# Binder mutations at a strand site on acyl-CoA thioesterase

A phenylalanine on a β-strand of the target, an acyl-CoA thioesterase, lay within a site that mixed hydrophobic and charged side chains. A 75-residue minibinder was mutated against this site. All structures and binding outcomes described here were computed, and none was measured.

Target sequence: MYEKDYEIRWVDLDPNGHMRHSAYLDYGAQIRLSALADGGLTMAAMAKHGVGPVLFKESIEYHREIRGGETIRVGTELTGMSSNGKHWRMRHVIKKADGEVAAVIEVQGAWLDLRARRIAPAPAEVQTVVAELPKAEDYQVFDSSRR

Starting binder: SEEVEFEDFSDEDQQEIVLAMQRLRSQPPIDDLEEVARELYRLLAARMPGREVRVRPVEERVDGITRYTQVISIS

In silico complex, binder last:
């Protein structure tokens, strides 16, 4: 699993001093982009390829609250890639400093051709970066035309 | 009623869902799941006149943990 530590910011908190529900998802997005960037798919590289990852489904399990002043460990792993190169799936895991799981996020997304603003297969260079991400034990290649 | 997987939507409908999701994410964050559902509905309905669009938050228990998902229906 690709992981990084984050210190909680005051903007992340609700009036009770706990992390807002939407902030969990924001840390999920951050770890996803960081993992891609460390593999060579930076924001600049995505712009050069004319593509961006976009979500169409998110699910989240809230296990434990996170309070201001905590350091969290956020991890991500690839759970699927479609055979047609258009779709991807990832899991993000947010852990407290003691190693207890605070949240699990499942995401499903696509590649958007930024110029055409259409879902399209990612270029081969982009697919190579994604395919080299750490994979979950339940990783699968899926056929997006099945159902 | 049966839930439709995103991949089962037509390519055109997938496009509309993705564009609506991008618009939602460019707005200030919304913490209330019912409010998220209403705003996503508004964005989708505006893009898809004449289509029946529904968005609802779903809570599902999995091993004592509640999972939250937005479910989209277009007909």
């Amino acid at each position: 699993m690709y992981e990084k530590d984050y210190e909680i910011r005051w903007v992340d908190l609700d009036p009770n001093g706990h992390m807002r529900h939407s902030a969990y998802l924001d840390y999920g997005a951050q770890i996803r982009l960081s993992a891609l960037a460390d593999g060579g798919l930076t924001m600049a590289a995505m712009a050069k390829h004319g593509v961006g990852p976009v979500l169409f489904k998110e699910s989240i399990e809230y296990h434990r609250e996170i309070r201001g002043g905590e350091t969290i460990r956020v991890g991500t792993e690839l759970t699927g890639m479609s055979s047609n190169g258009k779709h991807w799936r990832m899991r993000h895991v947010i852990k407290k400093a003691d190693g207890e799981v605070a949240a699990v996020i499942e995401v499903q997304g696509a590649w958007l051709d930024l110029r055409a603003r259409r879902i399209a297969p990612a270029p081969a260079e982009v697919q190579t970066v994604v395919a080299e991400l750490p994979k979950a034990e339940d990783y699968q290649v899926f056929d997006s035309s099945r159902r | 009623s049966e839930e439709v997987e995103f991949e089962d939507f037509s390519d055109e409908d997938q496009q509309e869902i993705v564009l609506a999701m991008q618009r939602l994410r460019s707005q200030p964050p919304i913490d209330d799941l019912e409010e998220v559902a209403r705003e996503l509905y508004r964005l989708l309905a505006a893009r898809m006149p004449g289509r029946e669009v529904r968005v609802r938050p779903v809570e599902e228990r999995v091993d004592g943990i509640t999972r939250y998902t937005q479910v989209i229906s277009i007909s």

In the starting model, the binder's first helix lay against target Val54, Phe56 and Ile119, and its second strand ran beside target residues 57–63. Each candidate was compared with the parent sequence, meaning the best design up to that point.

## E5N

Binder Glu5, in the N-terminal loop, had no steady target contact. The sequence containing E5N was predicted to bind more loosely and was not kept. No reliable pose emerged, so the cost of removing this charge could not be traced to a contact.

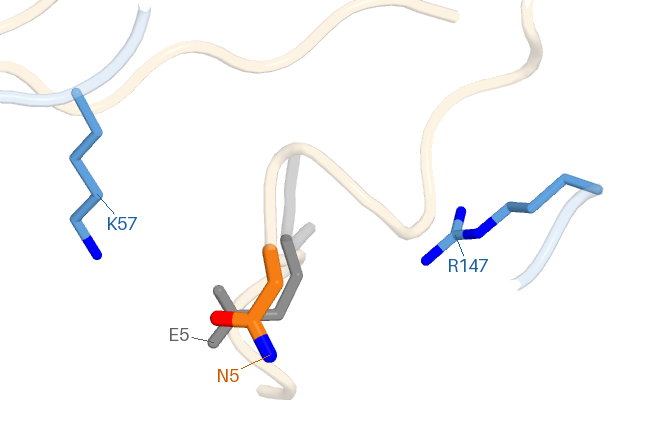
E5N is shown near target Lys57 and Arg147, with the old side chain gray, the new one orange and target residues blue. In every panel, a dashed line is a polar contact in that particular model; some don't hold up in repeat predictions, and the text doesn't count them.

## T69S

Binder Thr69, on the second strand, packed against target Lys57 and Ser59. Of the parent sequence and the T69S variant, the parent was the better predicted binder. The variant could not be placed with confidence. Threonine's extra methyl group may have supported both the packing and the strand conformation.

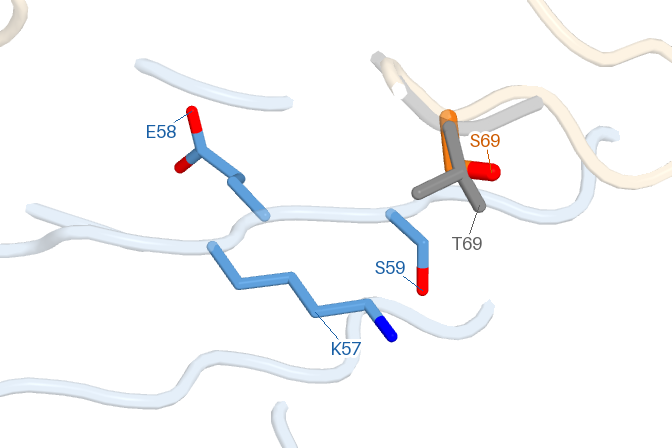
T69S is shown with target Lys57, Glu58 and Ser59.

## V18A

Binder Val18, on the first helix, touched target Val54 and Ile119. For V18A, the predicted outcome was a gain of affinity, and the mutation was carried forward. Ala18 touched only Val54. Binder Arg25 gained a hydrogen bond to the target Leu25 backbone and binder Pro29 reached target Arg20, while binder Phe6 and Gln22 each gave up a contact. The smaller side chain probably let the helix settle differently.

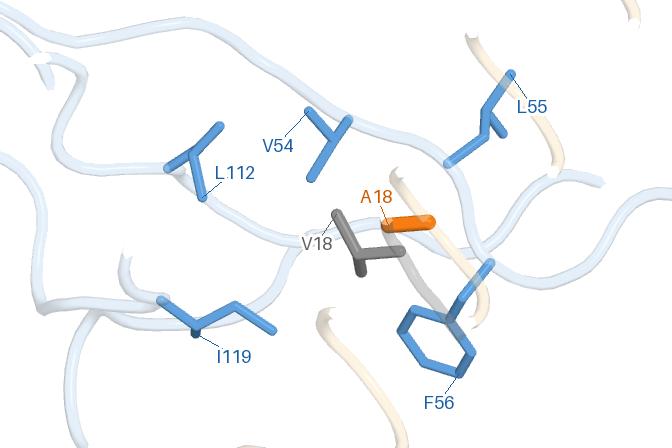
V18A is shown with target Val54, Leu55, Phe56, Leu112 and Ile119.

## Y68Q

Binder Tyr68 paired its backbone with target Ile60 and packed against target Tyr62. The sequence containing Y68Q was predicted to bind far more tightly and became the parent. Gln68 kept both contacts, and binder Thr66 added a backbone hydrogen bond with Tyr62, although binder Arg67 left target Ser59. Removing the bulky ring may have allowed the strands to pair over a longer stretch.

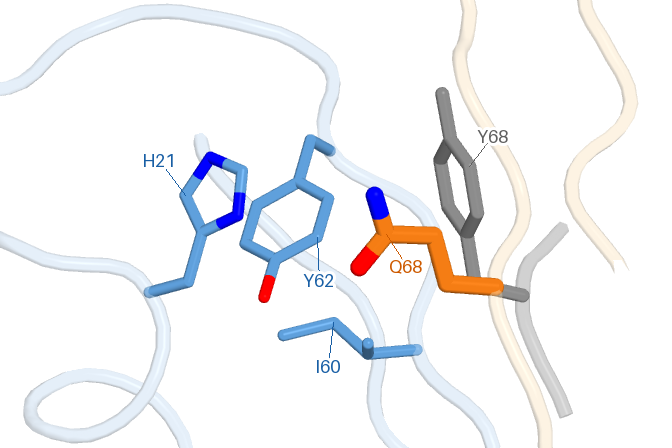
Y68Q is shown with target His21, Ile60 and Tyr62.

## F9D

Binder Phe9, in the loop before the first helix, made no steady target contact. Against the F9D variant, the parent was by far the better predicted binder. Asp9 also made no contact, but binder Phe6 lost target Phe56 and His87, and binder Thr69 lost a hydrogen bond to the target Glu58 backbone. The ring may have organized the binder from within, a role poorly suited to a small charged group.

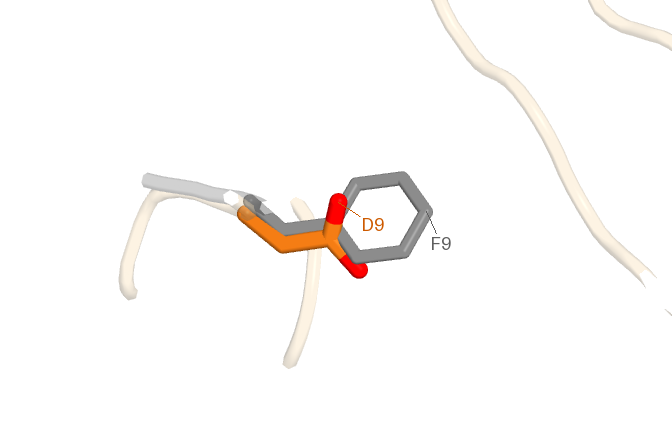
F9D is shown with no target residue close enough to be drawn.

## Q14Y/D31Y

Binder Gln14, on the first helix, hydrogen-bonded to target His87. Binder Asp31, in a loop, touched target Arg20 and hydrogen-bonded to the side chain and backbone of target Ser22. Q14Y/D31Y gave a large predicted loss of affinity and was discarded. Tyr14 packed against target Phe56, His87 and Ser145, while Tyr31 kept only the Arg20 contact. Packing apparently failed to replace the hydrogen bonds, although the two mutations' effects could not be separated.

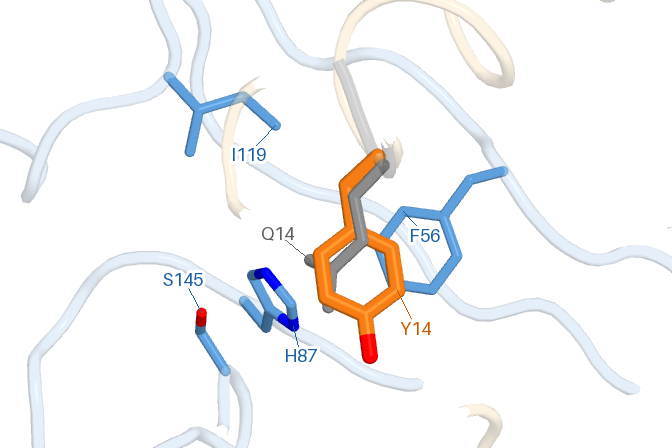
Q14Y is shown with target Phe56, His87, Ile119 and Ser145.

## S1G/D31A

Binder Ser1 had no steady target contact, whereas Asp31 engaged target Arg20 and Ser22. The sequence containing S1G/D31A was predicted to bind far more loosely and was dropped. Neither new residue held a contact, and binder Pro29 also lost Arg20. Removal of the carboxylate was the likelier cause, but this candidate did not isolate it.

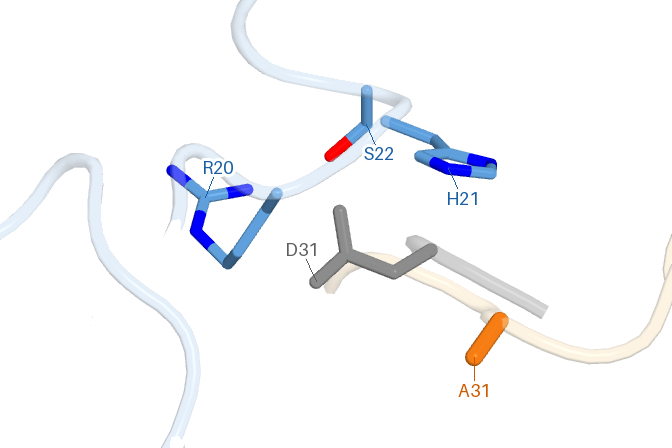
D31A is shown with target Arg20, His21 and Ser22.

## V62R

Binder Val62, on the first strand, had no steady target contact. Of the parent and the V62R variant, the variant was the better predicted binder, and it became the new parent. Arg62 made no steady contact either, although binder Gln14 gained packing against target His87 and Ile119. The contacts did not explain how this distant change acted.

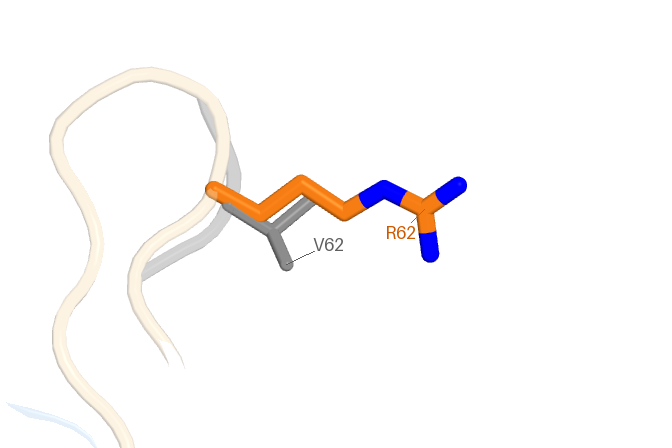
V62R is shown with no target residue near enough to be drawn.

## R67M

Binder Arg67, on the second strand, packed against target Glu61. R67M led to a predicted loss of affinity and was not retained. Met67 still touched Glu61, but binder Gln14 lost its packing against target His87 and Ile119. A positive side chain plausibly suited the neighboring glutamate better than a neutral one did.

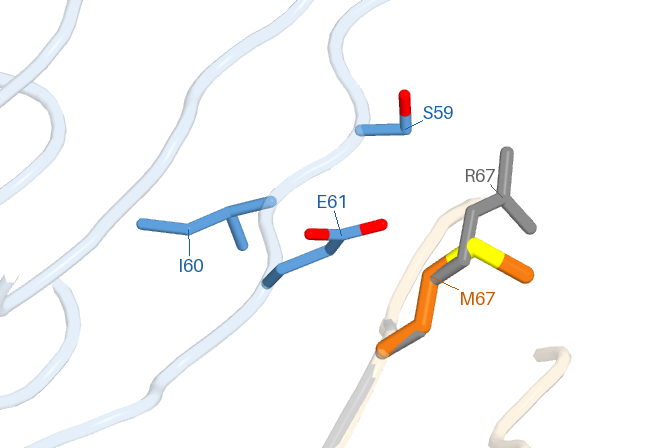
R67M is shown with target Ser59, Ile60 and Glu61.

## Q15H

Binder Gln15, on the first helix, hydrogen-bonded to the backbone of target Arg117 and Ile119 and packed against Arg118 and Ile119. The sequence containing Q15H was predicted to bind more loosely, so the parent stood. His15 kept only the bond to Arg117. Binder Gln14 lost packing against target His87 and Ile119, and binder Met21 left target Leu55. The rigid, polar ring seemed to fit poorly against Ile119.

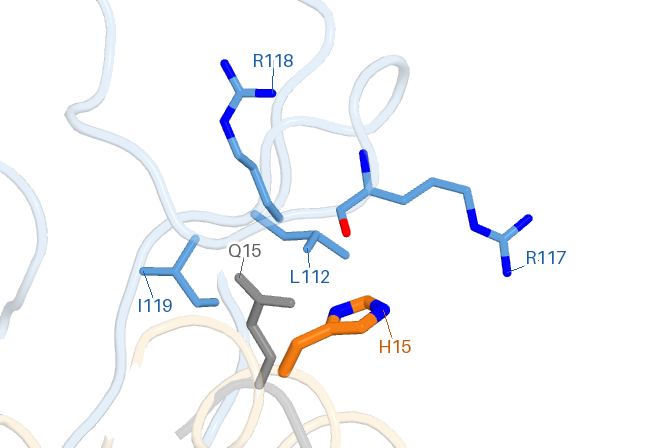
Q15H is shown with target Leu112, Arg117, Arg118 and Ile119.

## I65L

Binder Ile65, on the second strand, packed against target Glu61 and His63. Between the parent and the I65L variant, predicted binding favored the parent. Leu65 touched the same residues, and only the contact of binder Gln14 with target Ile119 disappeared. The contacts explained little, although β-branched isoleucine generally suits strands better than leucine does.

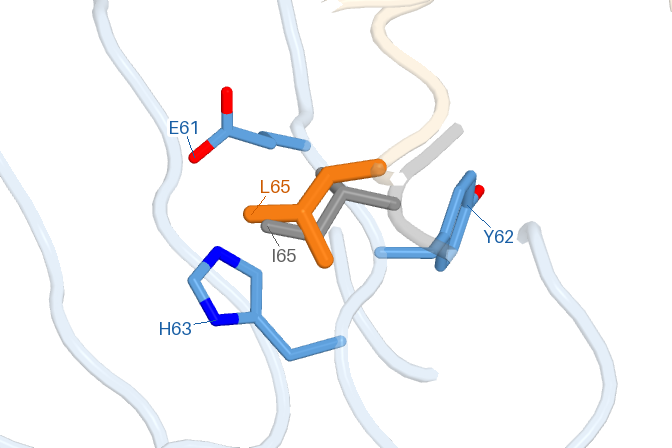
I65L is shown with target Glu61, Tyr62 and His63.

## D31N

In the current parent, binder Asp31 formed a salt bridge with target Arg20 in addition to its hydrogen bonds with Ser22. For D31N, the predicted outcome was a large loss of affinity, and Asp31 stayed. Asn31 hydrogen-bonded to Ser22 and the target His21 backbone but lost Arg20, and binder Gln14 and Met21 lost packing. A new salt bridge from binder Asp8 to target Arg147 did not compensate. Because asparagine nearly matches aspartate in shape, the result pointed to the negative charge.

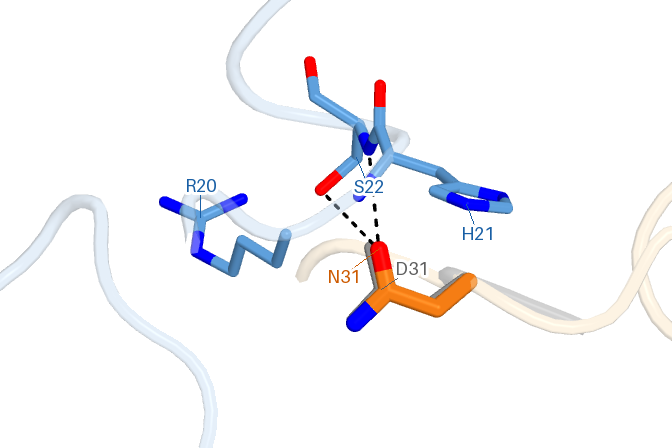
D31N is shown with target Arg20, His21 and Ser22.

## Q14G

Binder Gln14 packed against target Phe56, His87 and Ile119 and hydrogen-bonded to His87. The sequence containing Q14G was predicted to bind far more loosely and was set aside. Gly14 only grazed Phe56 and Ile119, and binder Thr69 lost its bond to the target Glu58 backbone. Glycine removed the packing and the His87 bond together, and may also have destabilized the helix.

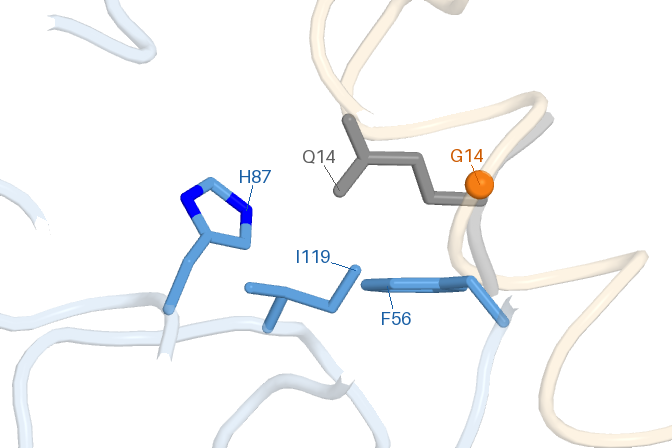
Q14G is shown with target Phe56, His87 and Ile119.

## D11E/Q15L

On the first helix, binder Asp11 formed a salt bridge with target Lys86, and Gln15 engaged target Arg117, Arg118 and Ile119. Of the parent and the D11E/Q15L variant, the variant was the better predicted binder, and both mutations were carried forward. Glu11 kept the salt bridge and added packing against Lys86 and Ile119. Leu15 traded hydrogen bonds for packing against target Leu112 and Ile119, while binder Gln14 lost its packing on target His87. Better coverage of this hydrophobic patch was a plausible reason, but neither mutation could be credited alone.

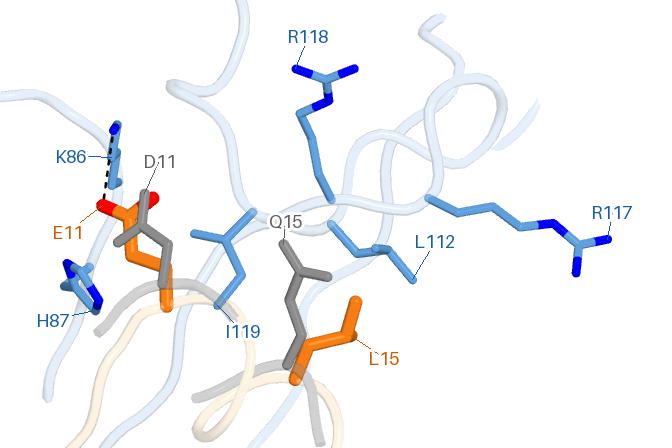
D11E/Q15L is shown with target Lys86, His87, Leu112, Arg117, Arg118 and Ile119.

## A18I

Binder Ala18 now touched target Val54 and Phe56. A18I produced a predicted loss of affinity and was not adopted. Ile18 additionally reached target Ile119, but binder Glu11, Gln14 and Leu15 lost packing against target Lys86, Phe56 and Leu112, respectively. The added bulk probably held the helix away from its other partners.

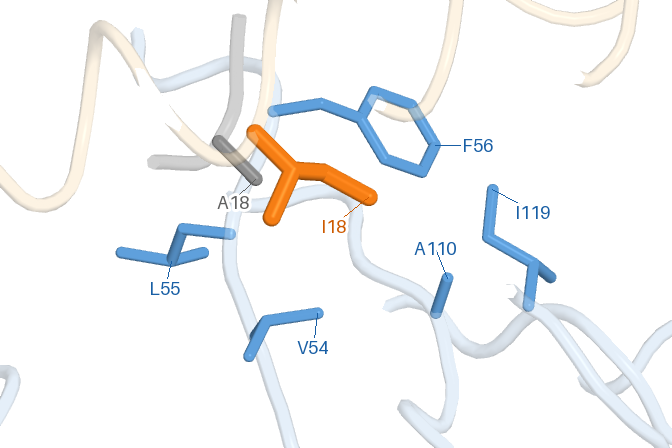
A18I is shown with target Val54, Leu55, Phe56, Ala110 and Ile119.

## D31H

Binder Asp31 held its salt bridge with target Arg20 and hydrogen bonds with target His21 and Ser22. The sequence containing D31H was predicted to bind far more loosely and was discarded. His31 retained only packing against Arg20. As with asparagine, the missing negative charge was a likely cause, here compounded by lost hydrogen bonds.

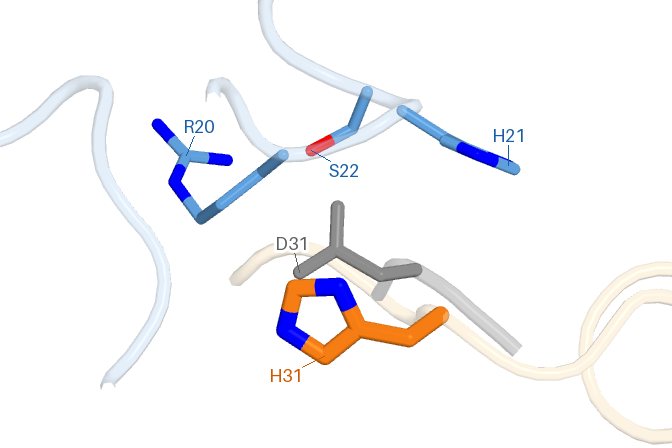
D31H is shown with target Arg20, His21 and Ser22.

## A18F

Binder Ala18 rested against target Val54 and Phe56. Compared with the A18F variant, the parent was much the better predicted binder. Phe18 touched the same pair, but binder Leu15 lost target Leu112 and Ile119, and binder Met21 lost target Leu55. New contacts from binder Glu7 to target Phe142 and Ser144 did not offset this. Together with valine and isoleucine, the result suggested little room at this position.

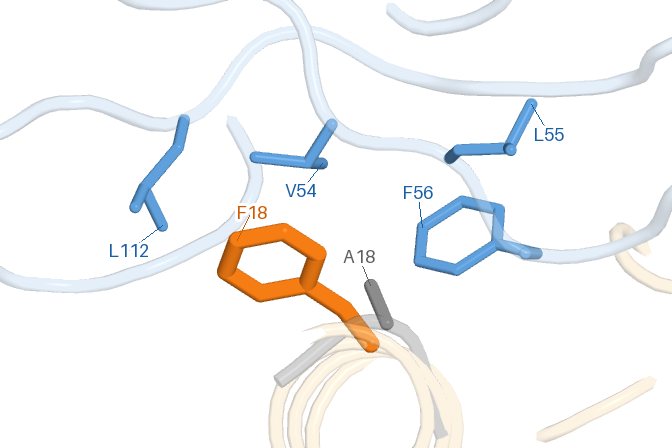
A18F is shown with target Val54, Leu55, Phe56 and Leu112.

## E3R

Binder Glu3, near the N-terminus, had no steady target contact. For E3R, predicted affinity was essentially unchanged, and the parent was retained. Arg3 also stayed free of steady contacts. Binder Glu5 gained a salt bridge with target Lys57, while binder Arg25 lost its bond to the target Leu25 backbone. The position appeared tolerant of charge reversal.

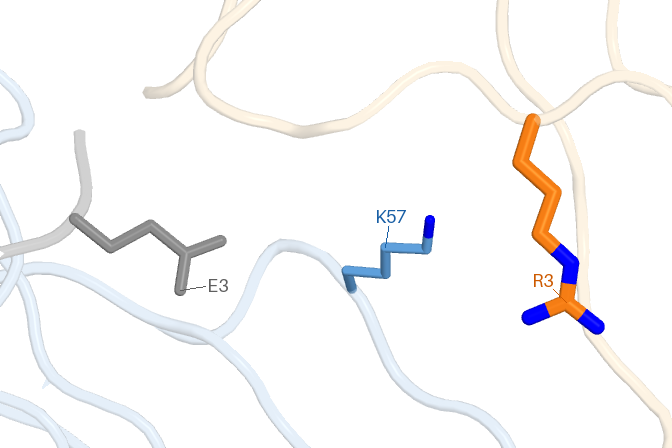
E3R is shown near target Lys57, with the old binder laid onto the new pose.

## Final design and site preferences

The best design carried D11E/Q15L/V18A/V62R/Y68Q. It had a confidently modelled interface and was predicted to bind far more tightly than the starting binder.

Final binder: SEEVEFEDFSEEDQLEIALAMQRLRSQPPIDDLEEVARELYRLLAARMPGREVRVRPVEERRDGITRQTQVISIS

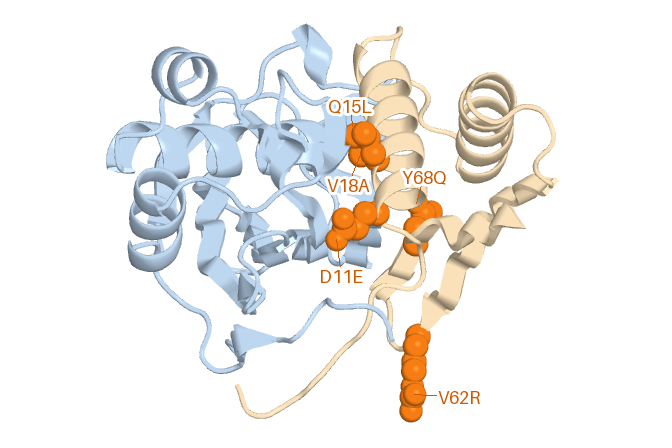
The final complex is shown with the target pale blue, the binder pale orange and side chains that differ from the start as orange spheres.

Along the binder's first helix, the predictions favored Gln14, Ile17, Ala18 and Met21 around target Phe56, though positions 17 and 21 were never varied. Position 18 did best when small, and position 14 with a glutamine able to hydrogen-bond to target His87. Glu11 and Leu15, tested only together, supplied an acid for target Lys86 and an aliphatic side chain for target Leu112 and Ile119.

In the binder's loop, the predictions favored Asp31, whose carboxylate engaged target Arg20, His21 and Ser22. Along the second strand, they favored backbone pairing with target Ile60 and Tyr62, glutamine over tyrosine at 68, β-branched residues at 65 and 69, and arginine at 67 beside target Glu61. Binder Arg62 was preferred for reasons that remained unclear.

The changes to avoid, according to the predictions, were added bulk at binder position 18, loss of the acid at 31, glycine at 14 and histidine at 15. Replacing binder Glu5 with asparagine or Phe9 with aspartate was also disfavored, even though neither residue had a steady target contact when it was mutated.